Interviewer: A proline sits within a helix of our target, 4-hydroxy-4-methyl-2-oxoglutarate aldolase from Burkholderiales, right where a 79-residue minibinder is modelled to land.

The target sequence is MTFATADISDDDPDASRWCDAGLLDFGQRRTFWGQAVTLRVRDDHRAGIPICLEPGHGKVLVIDGHGSRGIALFGGTMASIAVRNGWAGAIVFGAIRDAREMATCELGVKALCTTPRSATVAAPFARDIAVRFGGVTFEPGDWVYADADGILVRDTEYRPAPFVYPG

The starting binder is MTKETYEQLMELFSEFSEKELDKVMEIMDEKMEKEVEKLAKENGTEPEDNQEVFVYEVLMENPSKLVEFIEKMKKEIKQ

How do they meet?

Designer: Every structure and outcome here is computed, not measured. That proline is target Pro50, covered by binder Met1, Tyr6, Leu9, Met10 and Phe13. The binder's second helix runs past target Ile49, Ile81 and Arg84, and its third reaches target Pro55, His57 and Asn85. Each variant is compared with the parent, the best design so far.

Interviewer: Would Gln51Arg outcompete the starting binder?

Designer: No, it is predicted to lose, so the parent stays. Binder Gln51 hydrogen-bonds to target Asn85 and the backbone of Arg84. Arginine gives up those bonds and brings a positive charge near Arg84, which may contribute in this setting.

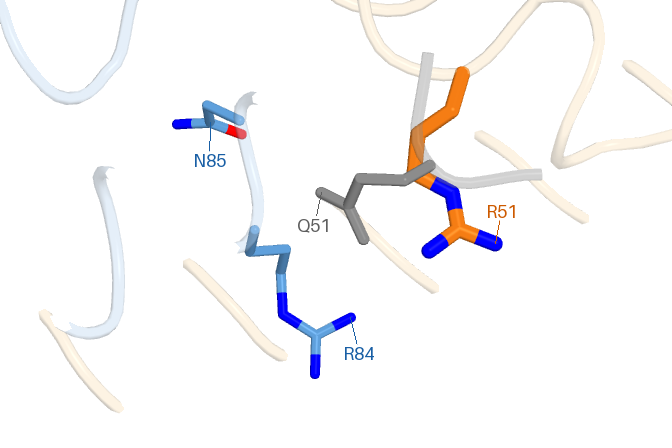
Gln51Arg beside target Arg84 and Asn85, with the old side chain gray, the new one orange and target residues blue. Throughout, dashed lines are the polar contacts of just the one model drawn; the discussion ignores those that don't recur across predictions.

Interviewer: Say we engineer in Asp22Glu/Val55Ala. Gain, loss or no real change?

Designer: A predicted gain, and this becomes the parent. Binder Asp22 only grazes target Arg97, whereas the longer glutamate hydrogen-bonds to target Thr77. The smaller Ala55 keeps contact with target Asn85 but leaves Pro55. This variant alone cannot tell us which change matters.

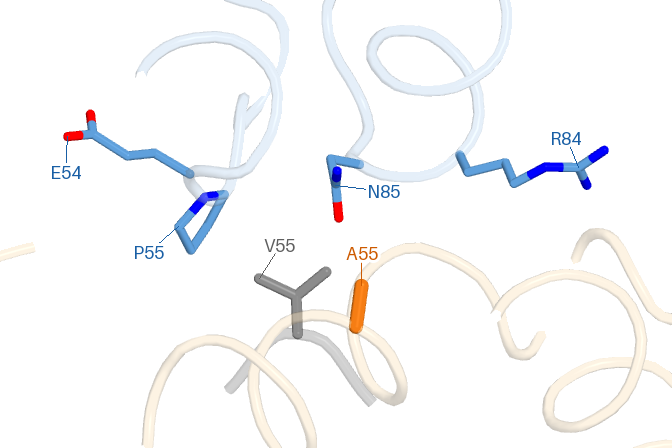
Val55Ala with target Glu54, Pro55, Arg84 and Asn85.

Interviewer: Tell me whether the Leu59Thr variant binds better or worse than the parent.

Designer: Better in the prediction, so it is carried forward. Binder Leu59 has no lasting contact, while threonine rests against target Leu53 and Glu54. A shorter side chain may let the third helix settle there.

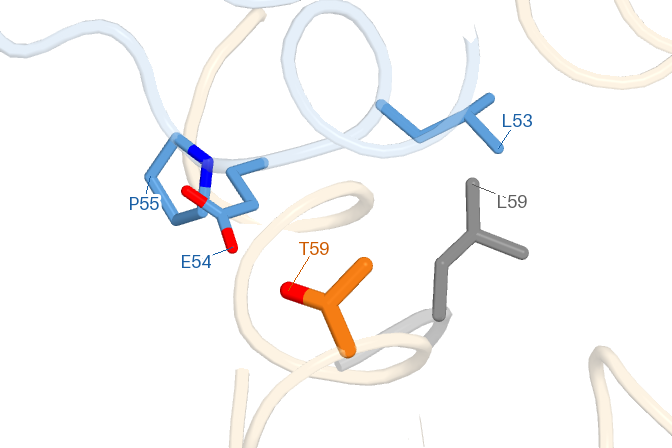
Leu59Thr near target Leu53, Glu54 and Pro55, with the old binder overlaid on the new pose.

Interviewer: Would you expect Leu9His/Glu22Trp to loosen the hold?

Designer: Yes, the modelled hold loosens greatly. Binder His9 still meets target Pro50, but is more polar than leucine. Trp22 trades the hydrogen bond to target Thr77 for contact with His45 and Met78. Either change could be responsible.

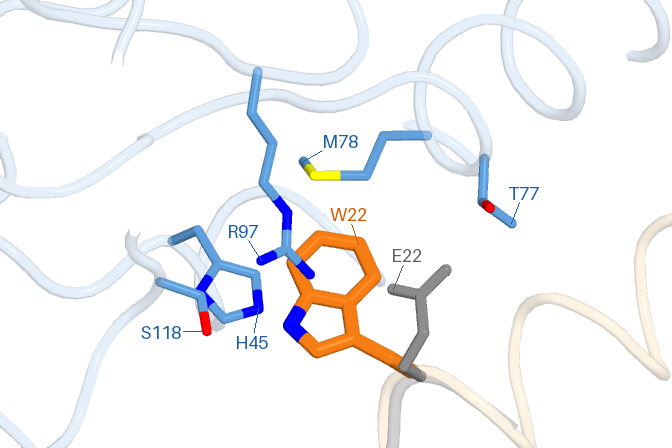
Glu22Trp among target His45, Thr77, Met78, Arg97 and Ser118.

Interviewer: With Glu22Asp, is the complex more or less stable?

Designer: About equally stable, as computed, and the parent keeps glutamate. Aspartate loses the bond to target Thr77 at no clear cost. That suggests the earlier gain owes more to binder Ala55 than to Glu22.

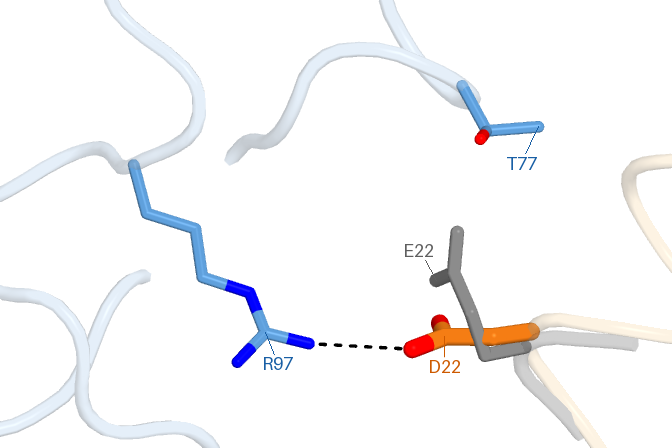
Glu22Asp with target Thr77 and Arg97.

Interviewer: Could Leu9Asn/Glu22Leu/Glu33His outcompete the parent?

Designer: No, it is predicted to lose badly. Binder Asn9 falls away from target Pro50. Leu22 touches target Thr77 without a hydrogen bond, and His33 meets target Arg84 as glutamate does. I suspect the lost cover on the proline, though nothing isolates it.

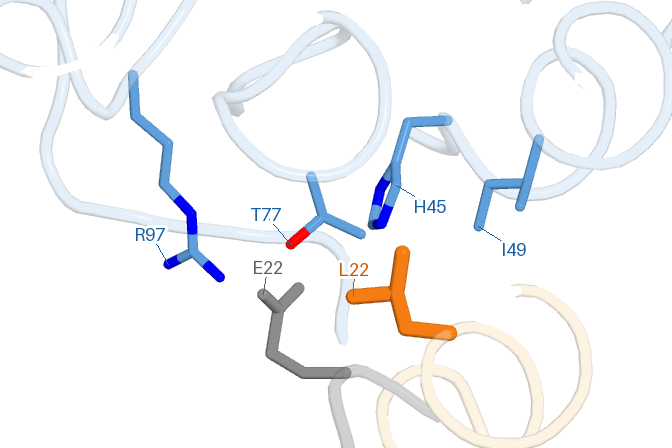
Glu22Leu with target His45, Ile49, Thr77 and Arg97.

Interviewer: Suppose we build in Phe13Thr/Asp29Asn/Glu52Ala. Gain or loss?

Designer: A large predicted loss, and the pose shifts. Binder Phe13 spans target Ile49 and Pro50, but threonine reaches only Ile49. Neutral Asn29 hydrogen-bonds to target Arg84 in place of a salt bridge. Ala52 gives up glutamate's bond to the target His57 backbone. With so much disturbed, I cannot divide the blame.

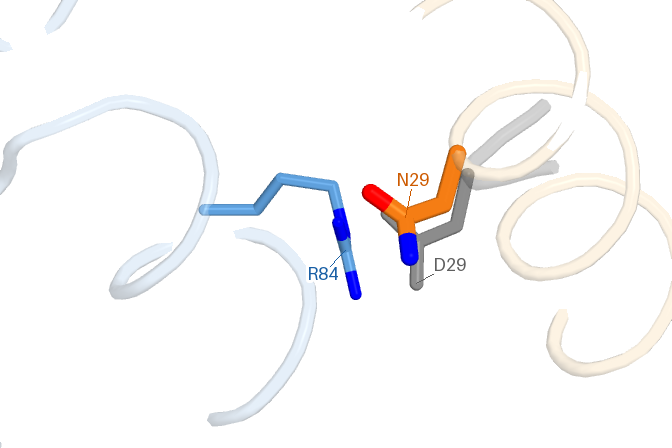
Asp29Asn beside target Arg84, with the old binder overlaid on the new pose.

Interviewer: Is binding better or worse with Phe13Leu/Glu18Phe/Ala55Lys?

Designer: Far worse, by prediction. Binder Leu13 retains target Ile49 and Pro50. Phe18 lies against target His45, but loses glutamate's salt bridge to Arg46. Lys55 exchanges contact with target Pro55 and Asn85 for a bond to the Arg84 backbone. Removing an acid and adding a base may both suit this arginine-rich site poorly.

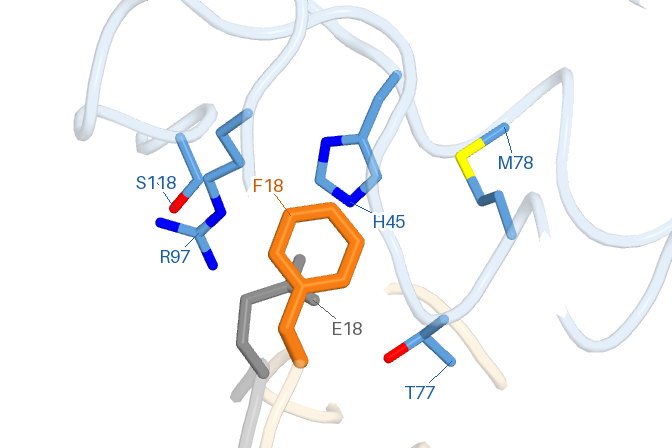
Glu18Phe near target His45, Thr77, Met78, Arg97 and Ser118, with the old binder overlaid on the new pose.

Interviewer: Should Met10Val/Met32Phe/Asn50Met loosen the hold?

Designer: No, the predicted hold tightens, making this the parent. Binder Val10 keeps target Ala47, Pro50 and Phe125 but releases Arg46. Nearby, binder Tyr6, Glu7 and Phe13 gain contact with target Ala47, Phe125 and Leu53, respectively. Phe32 loses methionine's contacts with target Leu53, Ile81 and Arg84, and binder position 50 has no steady contact either way. The first helix may seat better, but no single change earns the credit.

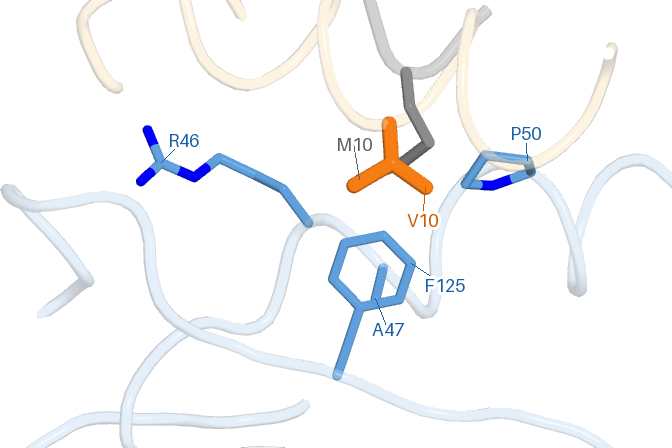
Met10Val with target Arg46, Ala47, Pro50 and Phe125.

Interviewer: If Lys3Gln goes in, is the complex more or less stable?

Designer: Predicted stability is about equal, so the parent stands. Binder Lys3 has no persistent contact, and glutamine merely brushes target Arg127, apparently too lightly to matter.

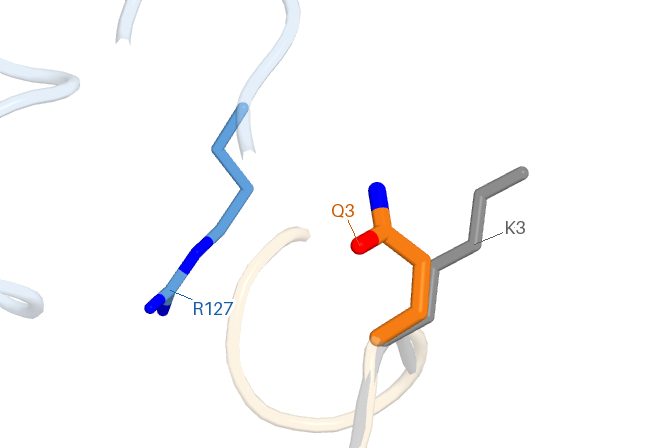
Lys3Gln near target Arg127.

Interviewer: Would Thr5Asn outcompete the parent?

Designer: Plausibly not; they look evenly matched in the prediction. Neither side chain engages the target, so this polar swap has little to act on.

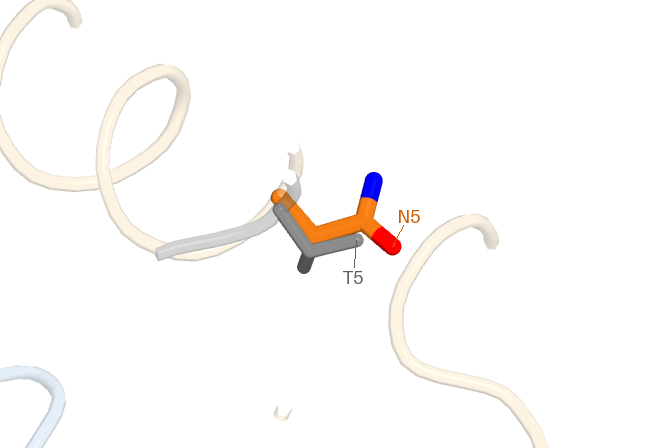
Thr5Asn, with no target residue close enough to draw.

Interviewer: Say we introduce Asp29Met/Glu52Val. Gain, loss or no real change?

Designer: A large computed loss. Binder Met29 lies against target Ile81 and Arg84 but cannot form aspartate's salt bridge. Glu52 hydrogen-bonds to the side chain and backbone of target His57, while valine only skims His57 and Asn85. Both changes remove an acid and its polar pairing.

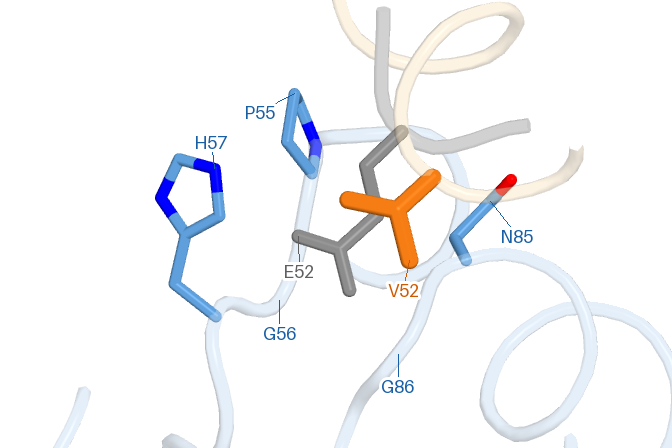
Glu52Val with target Pro55, Gly56, His57, Asn85 and Gly86.

Interviewer: Put Gln51Arg into the present parent. Does that variant bind the target better or worse?

Designer: Neither; predicted binding is about equal, and glutamine stays. Arginine again loses the bond to target Asn85 and approaches the like-charged Arg84, though now it also rests against it. Binder Glu33 gains a salt bridge to Arg84 on both occasions, so that cannot explain the difference. The cost seems to depend on the surrounding design.

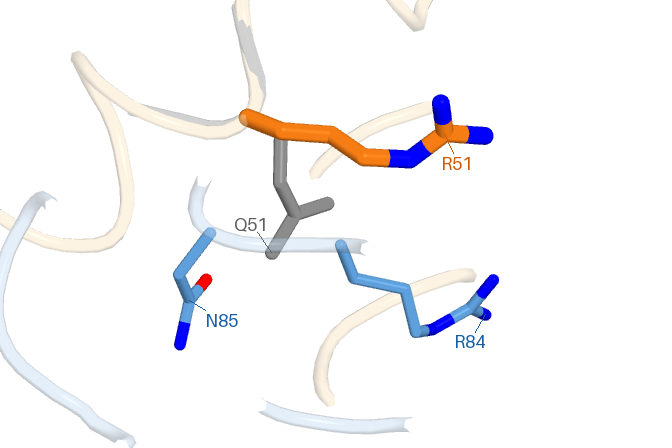
Gln51Arg beside target Arg84 and Asn85.

Interviewer: Would you expect Asp29Glu/Glu52Thr/Met60Gln to loosen the hold?

Designer: No, the modelled hold is essentially unchanged. Binder Glu29 preserves the salt bridge to target Arg84 and touches Ile81. Thr52 loses the bonds to target His57, and Gln60 only grazes target Glu54 and Pro55. Since those bonds look dispensable here, the missing acid at binder position 29 becomes the likelier problem in Asp29Met/Glu52Val.

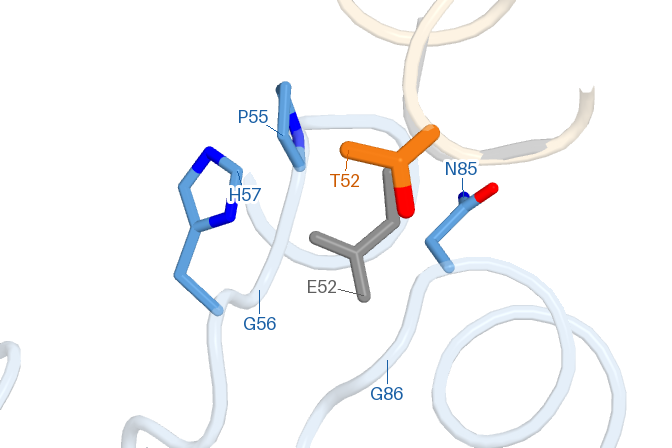
Glu52Thr with target Pro55, Gly56, His57, Asn85 and Gly86.

Interviewer: With Met60Gln alone, is the complex more or less stable?

Designer: About equally stable, as predicted. Binder Met60 leans on target Glu54, and glutamine's lighter touch costs nothing evident, suggesting a peripheral contact.

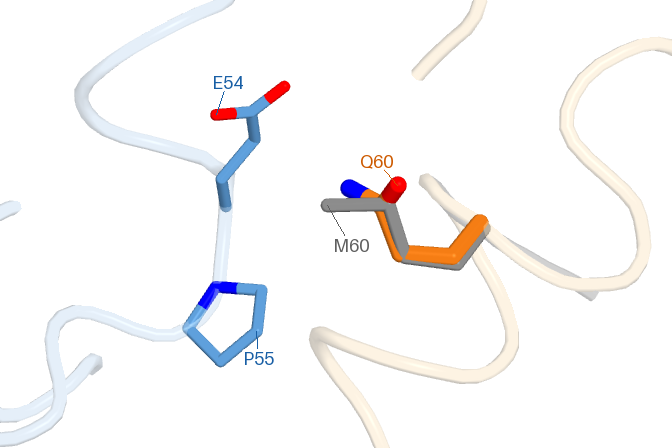
Met60Gln near target Glu54 and Pro55.

Interviewer: Would Leu66Gln outcompete the parent?

Designer: No, it is expected to lose. Both side chains scarcely reach target Leu53, so direct contact does not explain it. Binder Gln51 and Glu52 lose hydrogen bonds to target Asn85 and His57, respectively. Perhaps leucine supports the binder's own fold.

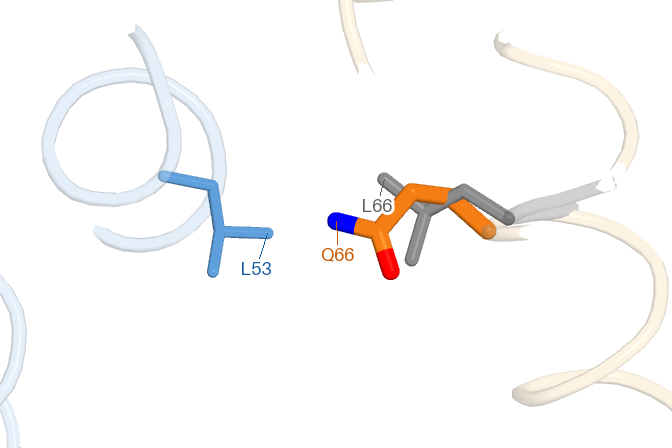
Leu66Gln near target Leu53.

Interviewer: Say we engineer in Leu9Met/Ser14Thr/Glu52Gln. Gain or loss?

Designer: No real change is predicted, so none is kept. Binder Met9 maintains nonpolar contact with target Pro50. Thr14 meets target Arg46 and Ala122 more fully than serine, adding a backbone hydrogen bond to Arg46. Gln52 bonds to the backbone of target Gly56 and His57, which needs no charge.

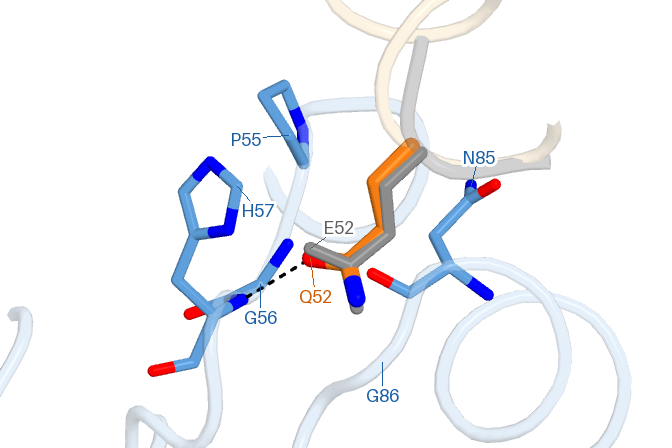
Glu52Gln with target Pro55, Gly56, His57, Asn85 and Gly86.

Interviewer: Tell me whether Leu9Ser/Phe16Tyr binds better or worse.

Designer: Worse, in the prediction. Binder Ser9 still touches target Pro50, but offers little nonpolar surface. Tyr16 keeps phenylalanine's backbone bond to target Arg46, while binder Glu18 loses its bonds to target His45 and Ser118. A polar residue at position 9 again accompanies a loss, though never as a lone change.

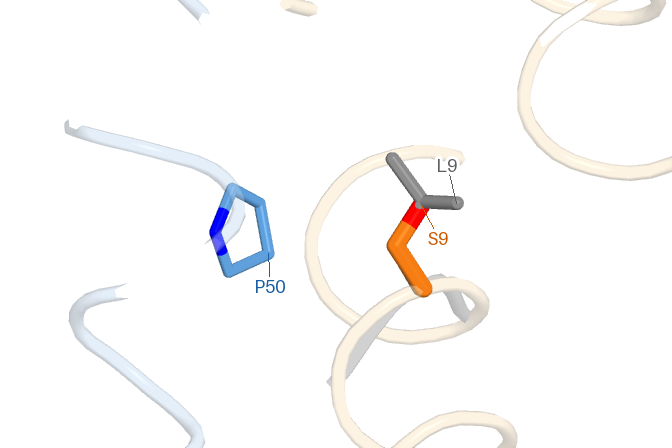
Leu9Ser beside target Pro50.

Interviewer: Which design comes out best overall?

Designer: The one carrying Met10Val/Asp22Glu/Met32Phe/Asn50Met/Val55Ala/Leu59Thr. It is predicted to bind far better than the start, with a confidently modelled interface.

Its sequence is MTKETYEQLVELFSEFSEKELEKVMEIMDEKFEKEVEKLAKENGTEPEDMQEVFAYEVTMENPSKLVEFIEKMKKEIKQ

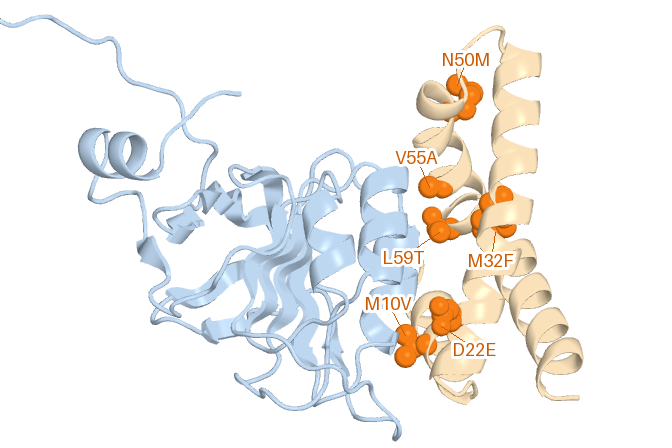
The final complex, with the target pale blue, the binder pale orange and side chains that differ from the start as orange spheres.

Interviewer: What does this target want from a binder?

Designer: The predictions favor nonpolar cover over target Ala47, Ile49, Pro50 and Phe125, supplied by binder Tyr6, Val10, Phe13, Leu21, Met25 and leucine or methionine at position 9. Beside that patch they favor acids: binder Glu18 near target His45 and Arg97, and aspartate or glutamate at binder position 29 facing target Arg84. Along target Leu53 to Pro55, they favor the compact binder residues Ala55 and Thr59. Binder positions 3, 5, 52 and 60 tolerate the polar swaps tried.

They argue against replacing binder Leu66 with glutamine, and Gln51Arg offers no benefit. More tentatively, because these changes come in groups, avoid polar residues at binder positions 9 and 13, lysine at 55, and losing the acid at 18 or 29.